The starting design was an 81-residue minibinder modelled against a bacterial RelE/ParE family toxin from a type II toxin-antitoxin system. All structures and outcomes here were computed, so any change in binding is a prediction rather than a measurement.

Target sequence: MRRGVVSKSPQAQLDILDAALFIAEGDPLASDRFVDALTTTFDRLATFPLIGRARPELAPGLRSFPHRTYVIFYRPTPRGVHIVRVLHGARDLPPLLEDL

Starting binder sequence: GLEIKAKNLSEEQKEKLKEVVNEFNKEAEKEGVDAAAIPQPEGNGMIISLKPYGKNVSEEQKKLIDEFAKKLKELVEEVLQ

This is the structural model for those sequences.
């Protein structure tokens, strides 16, 4: 079974770092498990890019997929997936995504 | 919701199911179905669930999801034969 390619925007990389650091303040091992699980979810999105909800109201081609208390925002690519943002689900999303 | 357990899959069947799920989700989105077939590996098989995106599902969407659940089941069963 071939795996799709996962790429990440610079802001998504910062989002992931921020989430990992926040979790690590409470439990460093939980932070490692979060990053591992997130990576597994990215691989699943790269294989099945249409399992996430289309979000054309937020940006063209954008899709979202929940991951624990976070939401992964991504776009399918010919080889897999491009991760655009990884945001905590309680945040006010429209302002954070306006310039995409 | 619909959950299909496909057990003891060959590598050929796994690849065919990947194609089926991706094509199913493409068609469901085209037809306005607010749900997706979400596969999950399990042992030497796969669990495929048809899940609505939201918690408040309209009666119209319930009917569409039920219709597409039947389609998904038929497509998966065809691969398993």
């Amino acid at each position: 079974m071939r795996r799709g390619v996962v790429s990440k925007s610079p802001q998504a990389q910062l989002d992931i770092l921020d989430a990992a650091l926040f979790i690590a303040e409470g439990d460093p091992l939980a932070s490692d498990r979060f990053v591992d699980a997130l990576t597994t979810t990215f691989d699943r999105l790269a294989t099945f890019p249409l399992i996430g909800r289309a979000r054309p109201e937020l940006a063209p081609g954008l899709r979202s997929f929940p991951h624990r208390t976070y939401v992964i925002f991504y776009r399918p690519t010919p080889r897999g997936v491009h991760i655009v943002r990884v945001l905590h689900g309680a945040r006010d999303l429209p302002p954070l995504l306006e310039d995409l | 919701g619909l959950e299909i357990k496909a057990k003891n899959l060959s590598e050929e069947q796994k690849e065919k199911l990947k194609e089926v799920v991706n094509e199913f989700n493409k068609e469901a989105e085209k037809e306005g179905v607010d749900a997706a077939a979400i596969p999950q590996p399990e042992g030497n098989g796969m669990i495929i669930s048809l899940k609505p995106y939201g918690k408040n599902v309209s009666e119209e969407q319930k009917k569409l999801i039920d219709e597409f659940a039947k389609k998904l089941k038929e497509l998966v069963e065809e691969v398993l034969q």

The binder's first helix lay along a largely nonpolar stretch of the target. From this helix, Lys14 touched target Met1, Lys18 lay against target Thr47 and Phe48, and Val21 and Asn22 also met Phe48. Binder Asn22 additionally hydrogen-bonded to the backbone of target Thr47. Farther along, binder Asn25 and Lys26 rested on target Leu50, and binder Glu29 formed a salt bridge with target Arg63.

The binder's second strand set Ala36 and Ile38 against target Ile51, and Pro39 against target Phe48. In the binder's loops, Asp34 paired with target Arg53, while Tyr53 covered target Gly52 and Arg53 and hydrogen-bonded to the Gly52 backbone. This design was the current lead when the trials began.

## Trial 1: K14W and K18L

The calculation disfavored the helix swaps K14W and K18L. Binder Leu18 kept the lysine's contacts with target Thr47 and Phe48, but Trp14 had no lasting contact where Lys14 had touched target Met1. That loss may have mattered, although the two swaps were not separated. Neither was kept.

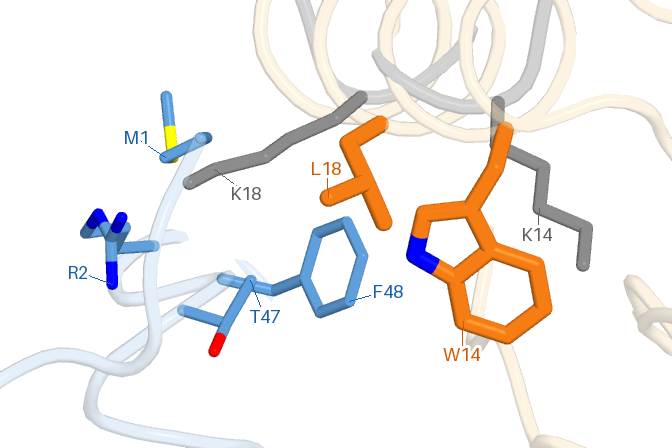
K18L and K14W near target Met1, Arg2, Thr47 and Phe48, with old side chains in gray, new ones in orange and target residues in blue. Here and below, any dashes link polar atoms that lie close in one sampled model; the description keeps to bonds found in a majority of the models.

## Trial 2: N22H

N22H came out far behind in the prediction. Binder Asn22 had hydrogen-bonded to the target's Thr47 backbone while touching Phe48, and with histidine the binder could not be placed reliably. A ring probably could not reproduce the fit of the small amide.

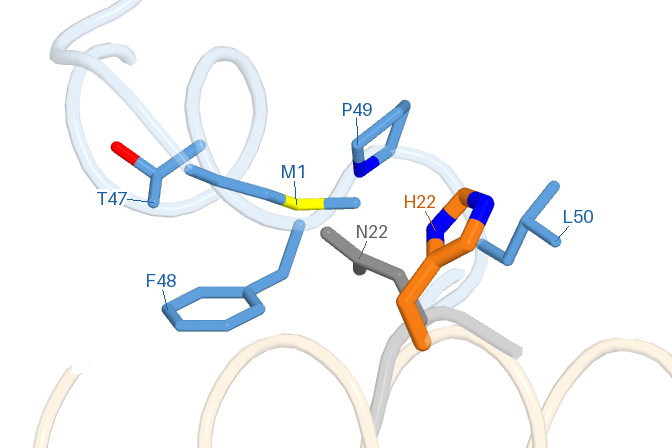
N22H beside target Thr47, Phe48, Pro49 and Leu50.

## Trial 3: N25D and I38F

With N25D and I38F, the design was expected to be a much weaker binder. Binder Asn25 had rested on target Leu50 and binder Ile38 on target Ile51, but the variant's placement was uncertain. Either a charge beside the leucine or a bulky ring beside the isoleucine could have been responsible.

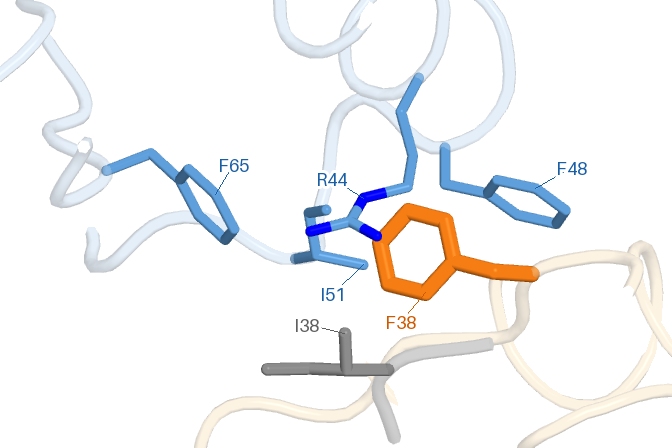
I38F overlaid on the earlier pose, with target Arg44, Phe48, Ile51 and Phe65.

## Trial 4: E11I

E11I left the prediction essentially unchanged. Binder Glu11, in the first helix, had only grazed target Met1, and isoleucine made no persistent contact. The position seemed too peripheral for a hydrophobic side chain to help, and the starting design remained the current lead.

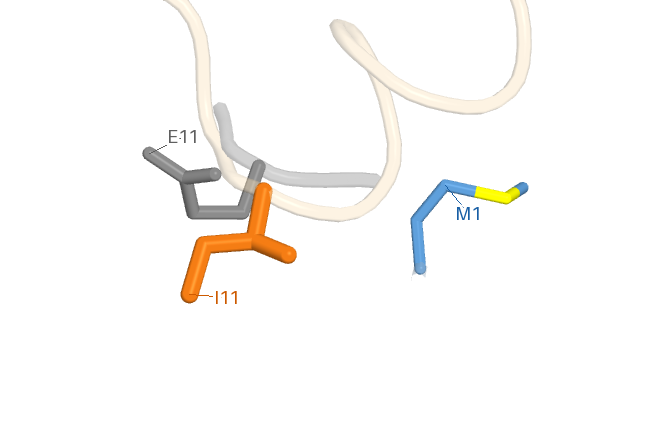
E11I near target Met1.

## Trial 5: K18Q and E29D

The helix swaps K18Q and E29D were favored by the calculation. Binder Gln18 retained the contacts with target Thr47 and Phe48, reached target Met1, and hydrogen-bonded to the backbones of target Arg2 and Thr47. The shorter binder Asp29 preserved the salt bridge to target Arg63. Elsewhere, binder Met46 gained contact with target Met1, while binder Asp34 lost its bridge to target Arg53.

An amide can both donate and accept hydrogen bonds, which suits exposed backbone. This offered a plausible explanation, though neither swap was tested alone. Both entered the current lead.

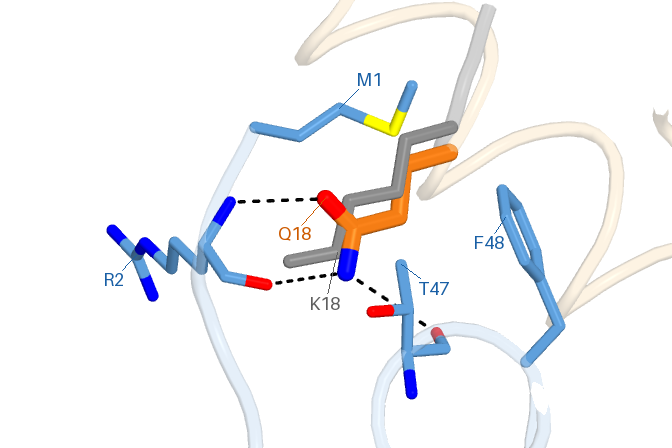
K18Q among target Met1, Arg2, Thr47 and Phe48.

## Trial 6: I38R

I38R was strongly disfavored by the calculation. Binder Ile38 had lain against target Ile51, whereas Arg38 appeared in a different binding arrangement, touching target Leu17 and Leu21 and forming a salt bridge with target Asp18. A long, charged side chain probably suited the original nonpolar site poorly. The new salt bridge came with no net predicted benefit.

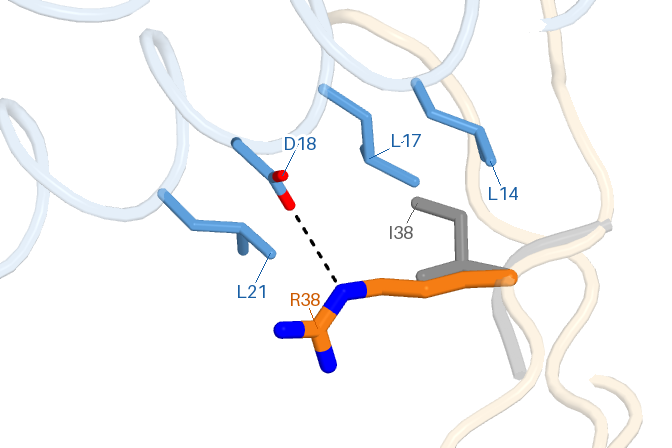
I38R with the old binder overlaid on the new pose, near target Leu14, Leu17, Asp18 and Leu21.

## Trial 7: P39K

The prediction put P39K far behind the current lead. Binder Pro39 had sat against target Phe48, and lysine left no dependable model of the complex. Proline offers a compact nonpolar face to an aromatic ring and restrains the backbone, and losing either property may have been costly.

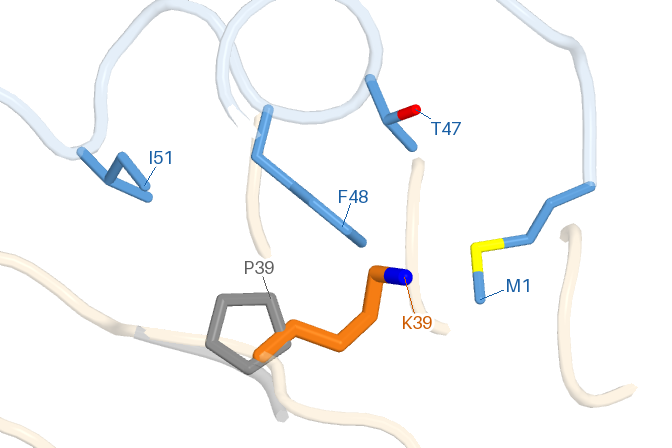
P39K overlaid on the earlier pose, with target Met1, Thr47, Phe48 and Ile51.

## Trial 8: N25V

N25V was expected to bind far more weakly. Binder Asn25 had contacted target Leu50, so valine might have seemed a natural match, yet no clear binding arrangement emerged. Valine branches close to the backbone and tends to suit helices poorly, but the contacts themselves did not explain the result.

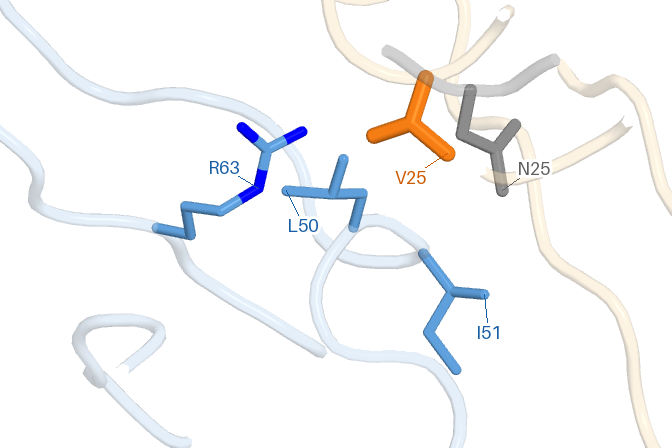
N25V overlaid on the earlier pose, with target Leu50, Ile51 and Arg63.

## Trial 9: Y53D

The calculation heavily disfavored Y53D. Binder Tyr53 had covered target Gly52 and Arg53, and with aspartate the binder's position became uncertain. Although an acid can pair with arginine, this site appeared to need the broad surface of a ring more than a complementary charge.

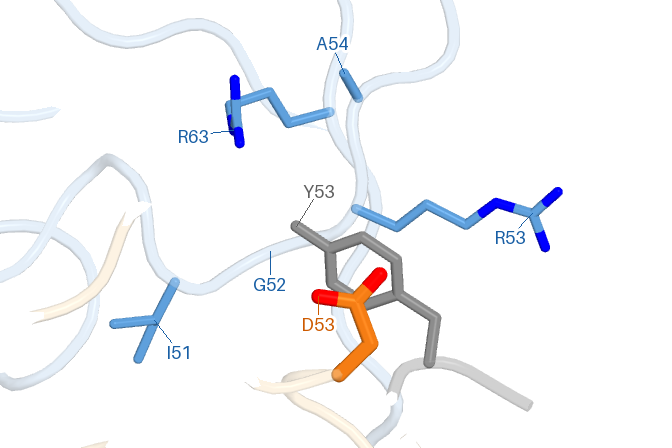
Y53D beside target Ile51, Gly52, Arg53 and Arg63.

## Trial 10: N25M and Y53K

Together, N25M and Y53K fell far behind in the prediction, with no trustworthy placement. Flexible side chains replaced the binder's amide at target Leu50 and its ring at target Gly52 and Arg53. Lysine may also have been repelled by that arginine, but either swap could have caused the decline.

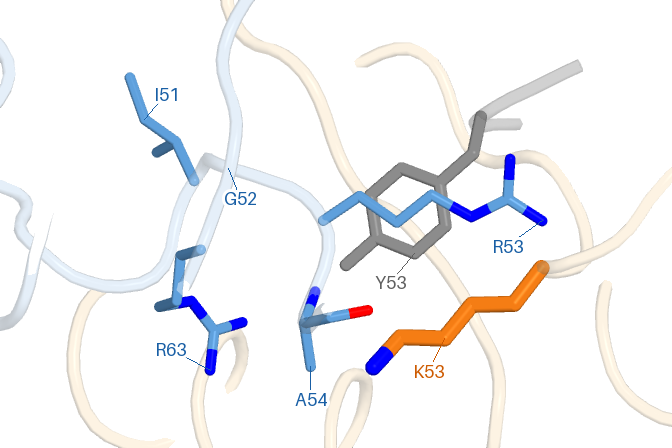
Y53K overlaid on the earlier pose, with target Ile51, Gly52, Arg53 and Arg63.

## Trial 11: N22G

N22G gave what was expected to be a much weaker binder, and its position on the target was unresolved. Glycine removed the binder side chain that had met target Thr47 and Phe48, and may have loosened the helix. Since histidine had also fared badly, asparagine's particular shape and hydrogen bonding seemed important.

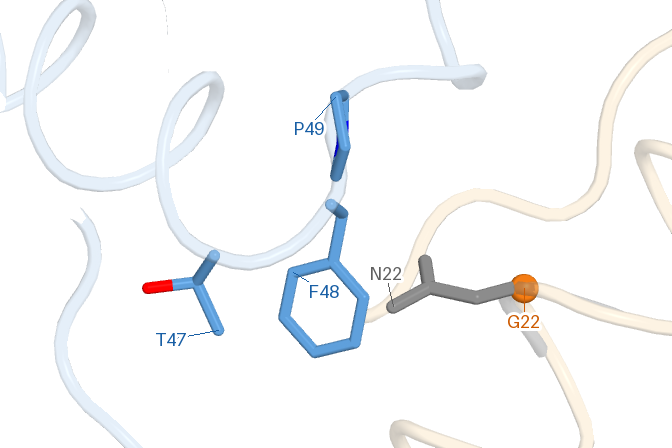
N22G overlaid on the earlier pose, with target Thr47, Phe48 and Pro49.

## Trial 12: Q18R, D29N and Y53Q

The combination of Q18R, D29N and Y53Q was sharply disfavored by the calculation and could not be placed with confidence. It removed the binder amide that bonded to the target's Arg2 and Thr47 backbones, the charge that paired with target Arg63, and the ring over target Gly52 and Arg53. Their separate costs remained unknown.

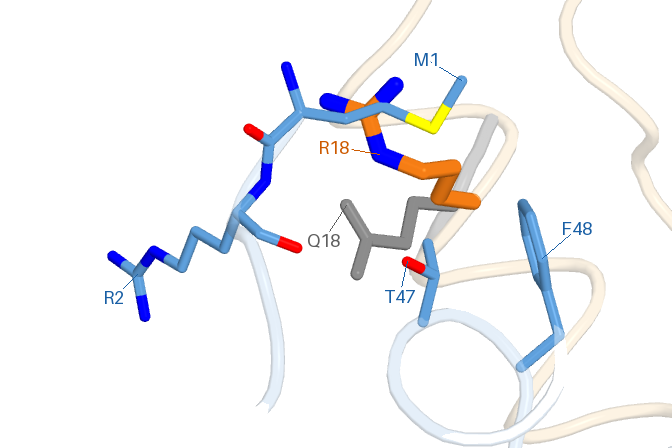
Q18R overlaid on the earlier pose, with target Met1, Arg2, Thr47 and Phe48.

## Trial 13: E15V and A37S

E15V with A37S came out far behind in the prediction, leaving the binding arrangement in doubt. Binder Glu15, in the helix, had only brushed target Met1, and binder Ala37, in the strand, had only brushed target Ile51. Such slight contacts did not account for so large a change.

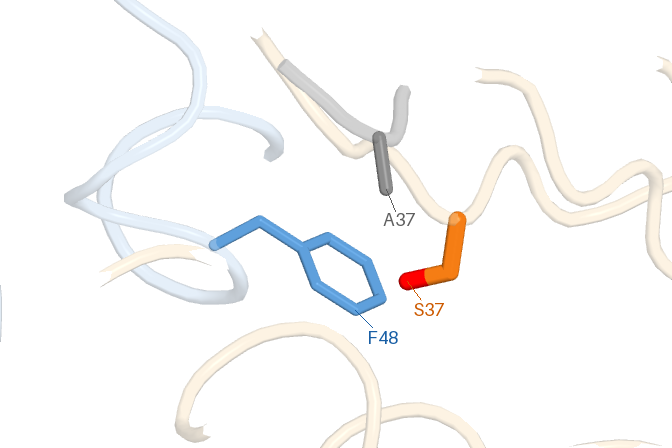
A37S overlaid on the earlier pose, near target Phe48.

## Trial 14: N22D, N25G and I38L

The calculation went strongly against N22D, N25G and I38L, finding no reliable placement. These swaps altered the binder's contacts with target Thr47 and Phe48, Leu50, and Ile51, respectively. Aspartate resembles asparagine in shape but lacks its hydrogen-bond donor, which might have mattered at the target backbone. No swap could be singled out.

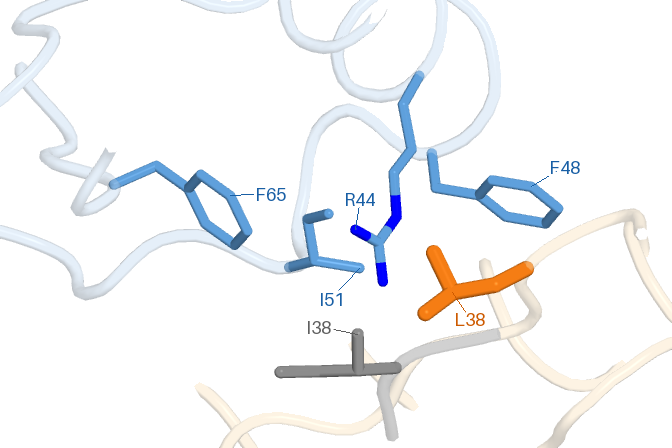
I38L overlaid on the earlier pose, with target Arg44, Phe48, Ile51 and Phe65.

## Trial 15: N25V and I38M

A design carrying N25V and I38M was expected to be a far weaker binder. The original contacts with target Leu50 and Ile51 gave way to an uncertain complex. Because N25V alone had done much the same, this trial said little about methionine at binder position 38.

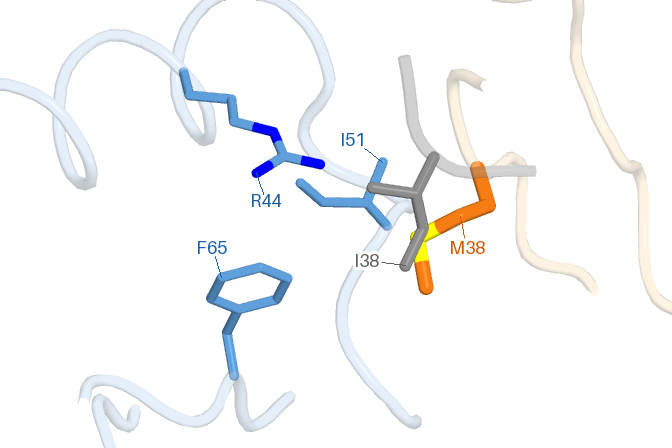
I38M beside target Arg44, Ile51 and Phe65.

## Trial 16: E11D, K26R and P39A

E11D, K26R and P39A trailed by a wide margin in the prediction, without a credible placement. Binder Glu11 had been marginal, but Lys26 had rested on target Leu50 and Pro39 on target Phe48. Losing the proline was a plausible cause, given the P39K result, though it was not isolated here.

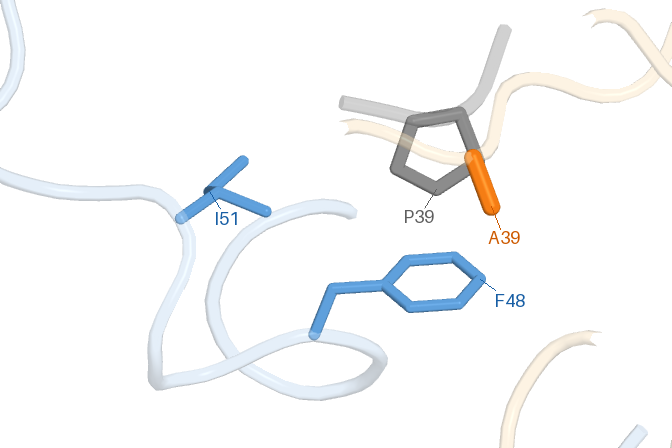
P39A overlaid on the earlier pose, with target Phe48 and Ile51.

## Trial 17: G54E

G54E came out ahead in the prediction. Binder Gly54, in a loop, had made no lasting contact, whereas glutamate formed a salt bridge with target Arg53. Unlike Y53D, this swap supplied an acid while preserving the neighboring ring. A side chain able to reach the arginine probably explained the gain, and Glu54 joined the current lead.

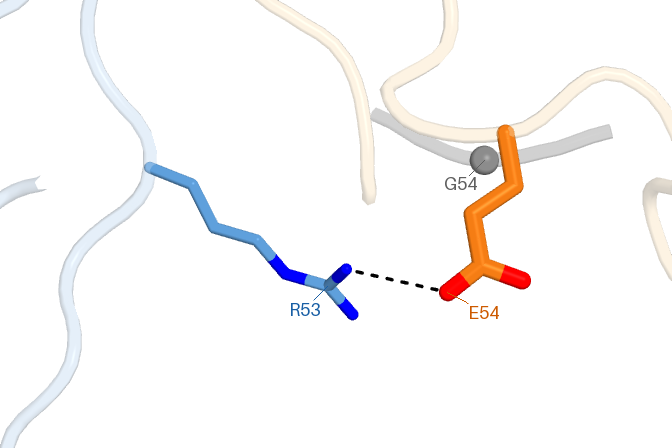
G54E beside target Arg53.

## Trial 18: K14L, P41V and Y53F

With K14L, P41V and Y53F, the design was expected to be a stronger binder. Binder Leu14 only skimmed target Met1, as the lysine had in the current lead. In the strand, binder Val41 met target Met1 and Phe48, where proline had made no consistent contact. Binder Phe53 covered target Gly52 and Arg53, while the tyrosine had by then been contacting only Arg53.

Elsewhere, binder Gln18 settled against target Arg2, binder Glu54 against target Arg53, and binder Pro39 gained a backbone hydrogen bond to target Arg44. Binder Ile38 drew back from target Ile51, and binder Met46 from target Met1. Better nonpolar coverage may have driven the gain, and the tyrosine hydroxyl appeared dispensable. All three swaps were carried forward, their individual contributions unresolved.

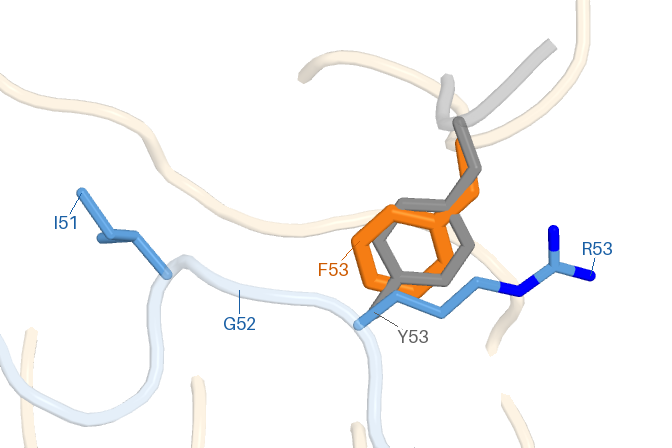
Y53F beside target Ile51, Gly52 and Arg53.

## Trial 19: E15G, I38M and E54K

E15G, I38M and E54K came out about level with the current lead in the prediction. Binder Gly15 lost most of the glutamate's contact with target Met1, while binder Leu14 gained contact there. Binder Met38 rested on target Ile51, which isoleucine had only brushed. Binder Lys54 still lay against target Arg53, but placed a like charge where the salt bridge had been.

Gains may have offset losses, or contact with the arginine may have mattered more than charge pairing. These swaps were not retained.

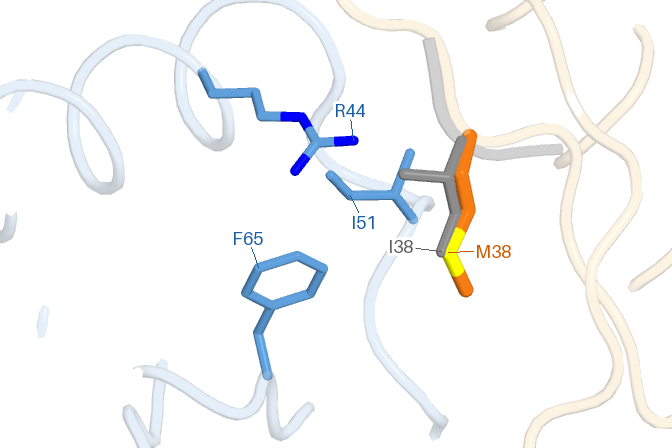
I38M near target Arg44, Ile51 and Phe65.

## The final design and the target's preferences

The best design came from trial 18 and carried K14L, K18Q, E29D, P41V, Y53F and G54E. It was expected to be a much stronger binder than the starting design, and its interface was modelled with confidence.

Final binder sequence: GLEIKAKNLSEEQLEKLQEVVNEFNKEADKEGVDAAAIPQVEGNGMIISLKPFEKNVSEEQKKLIDEFAKKLKELVEEVLQ

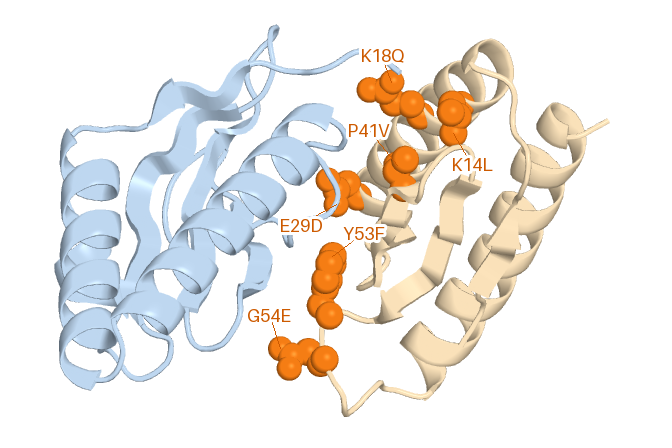
The final complex, with the target in pale blue, the binder in pale orange and side chains that differ from the start as orange spheres.

The predictions favored a binder that surrounded target Phe48 with compact nonpolar groups and bonded to the nearby backbone through amides. Binder Val21, Pro39 and Val41 supplied the former, and Gln18 and Asn22 the latter. Binder Asn25 and Lys26 covered target Leu50, Ala36 met target Ile51, and Glu15 helped cover target Met1. Around the target's arginines, the favored designs had an acid at binder position 29 for Arg63, and an aromatic ring at 53 with glutamate at 54 for Arg53, although that last charge did not appear essential.

The predictions argued against replacing binder Asn22, Asn25 or Pro39, trading the ring at position 53 for a charged side chain, or putting arginine at position 38, where isoleucine or methionine was accommodated. They also gave no support to adding hydrophobic bulk for its own sake, which brought no benefit at the edge of the interface at binder position 11.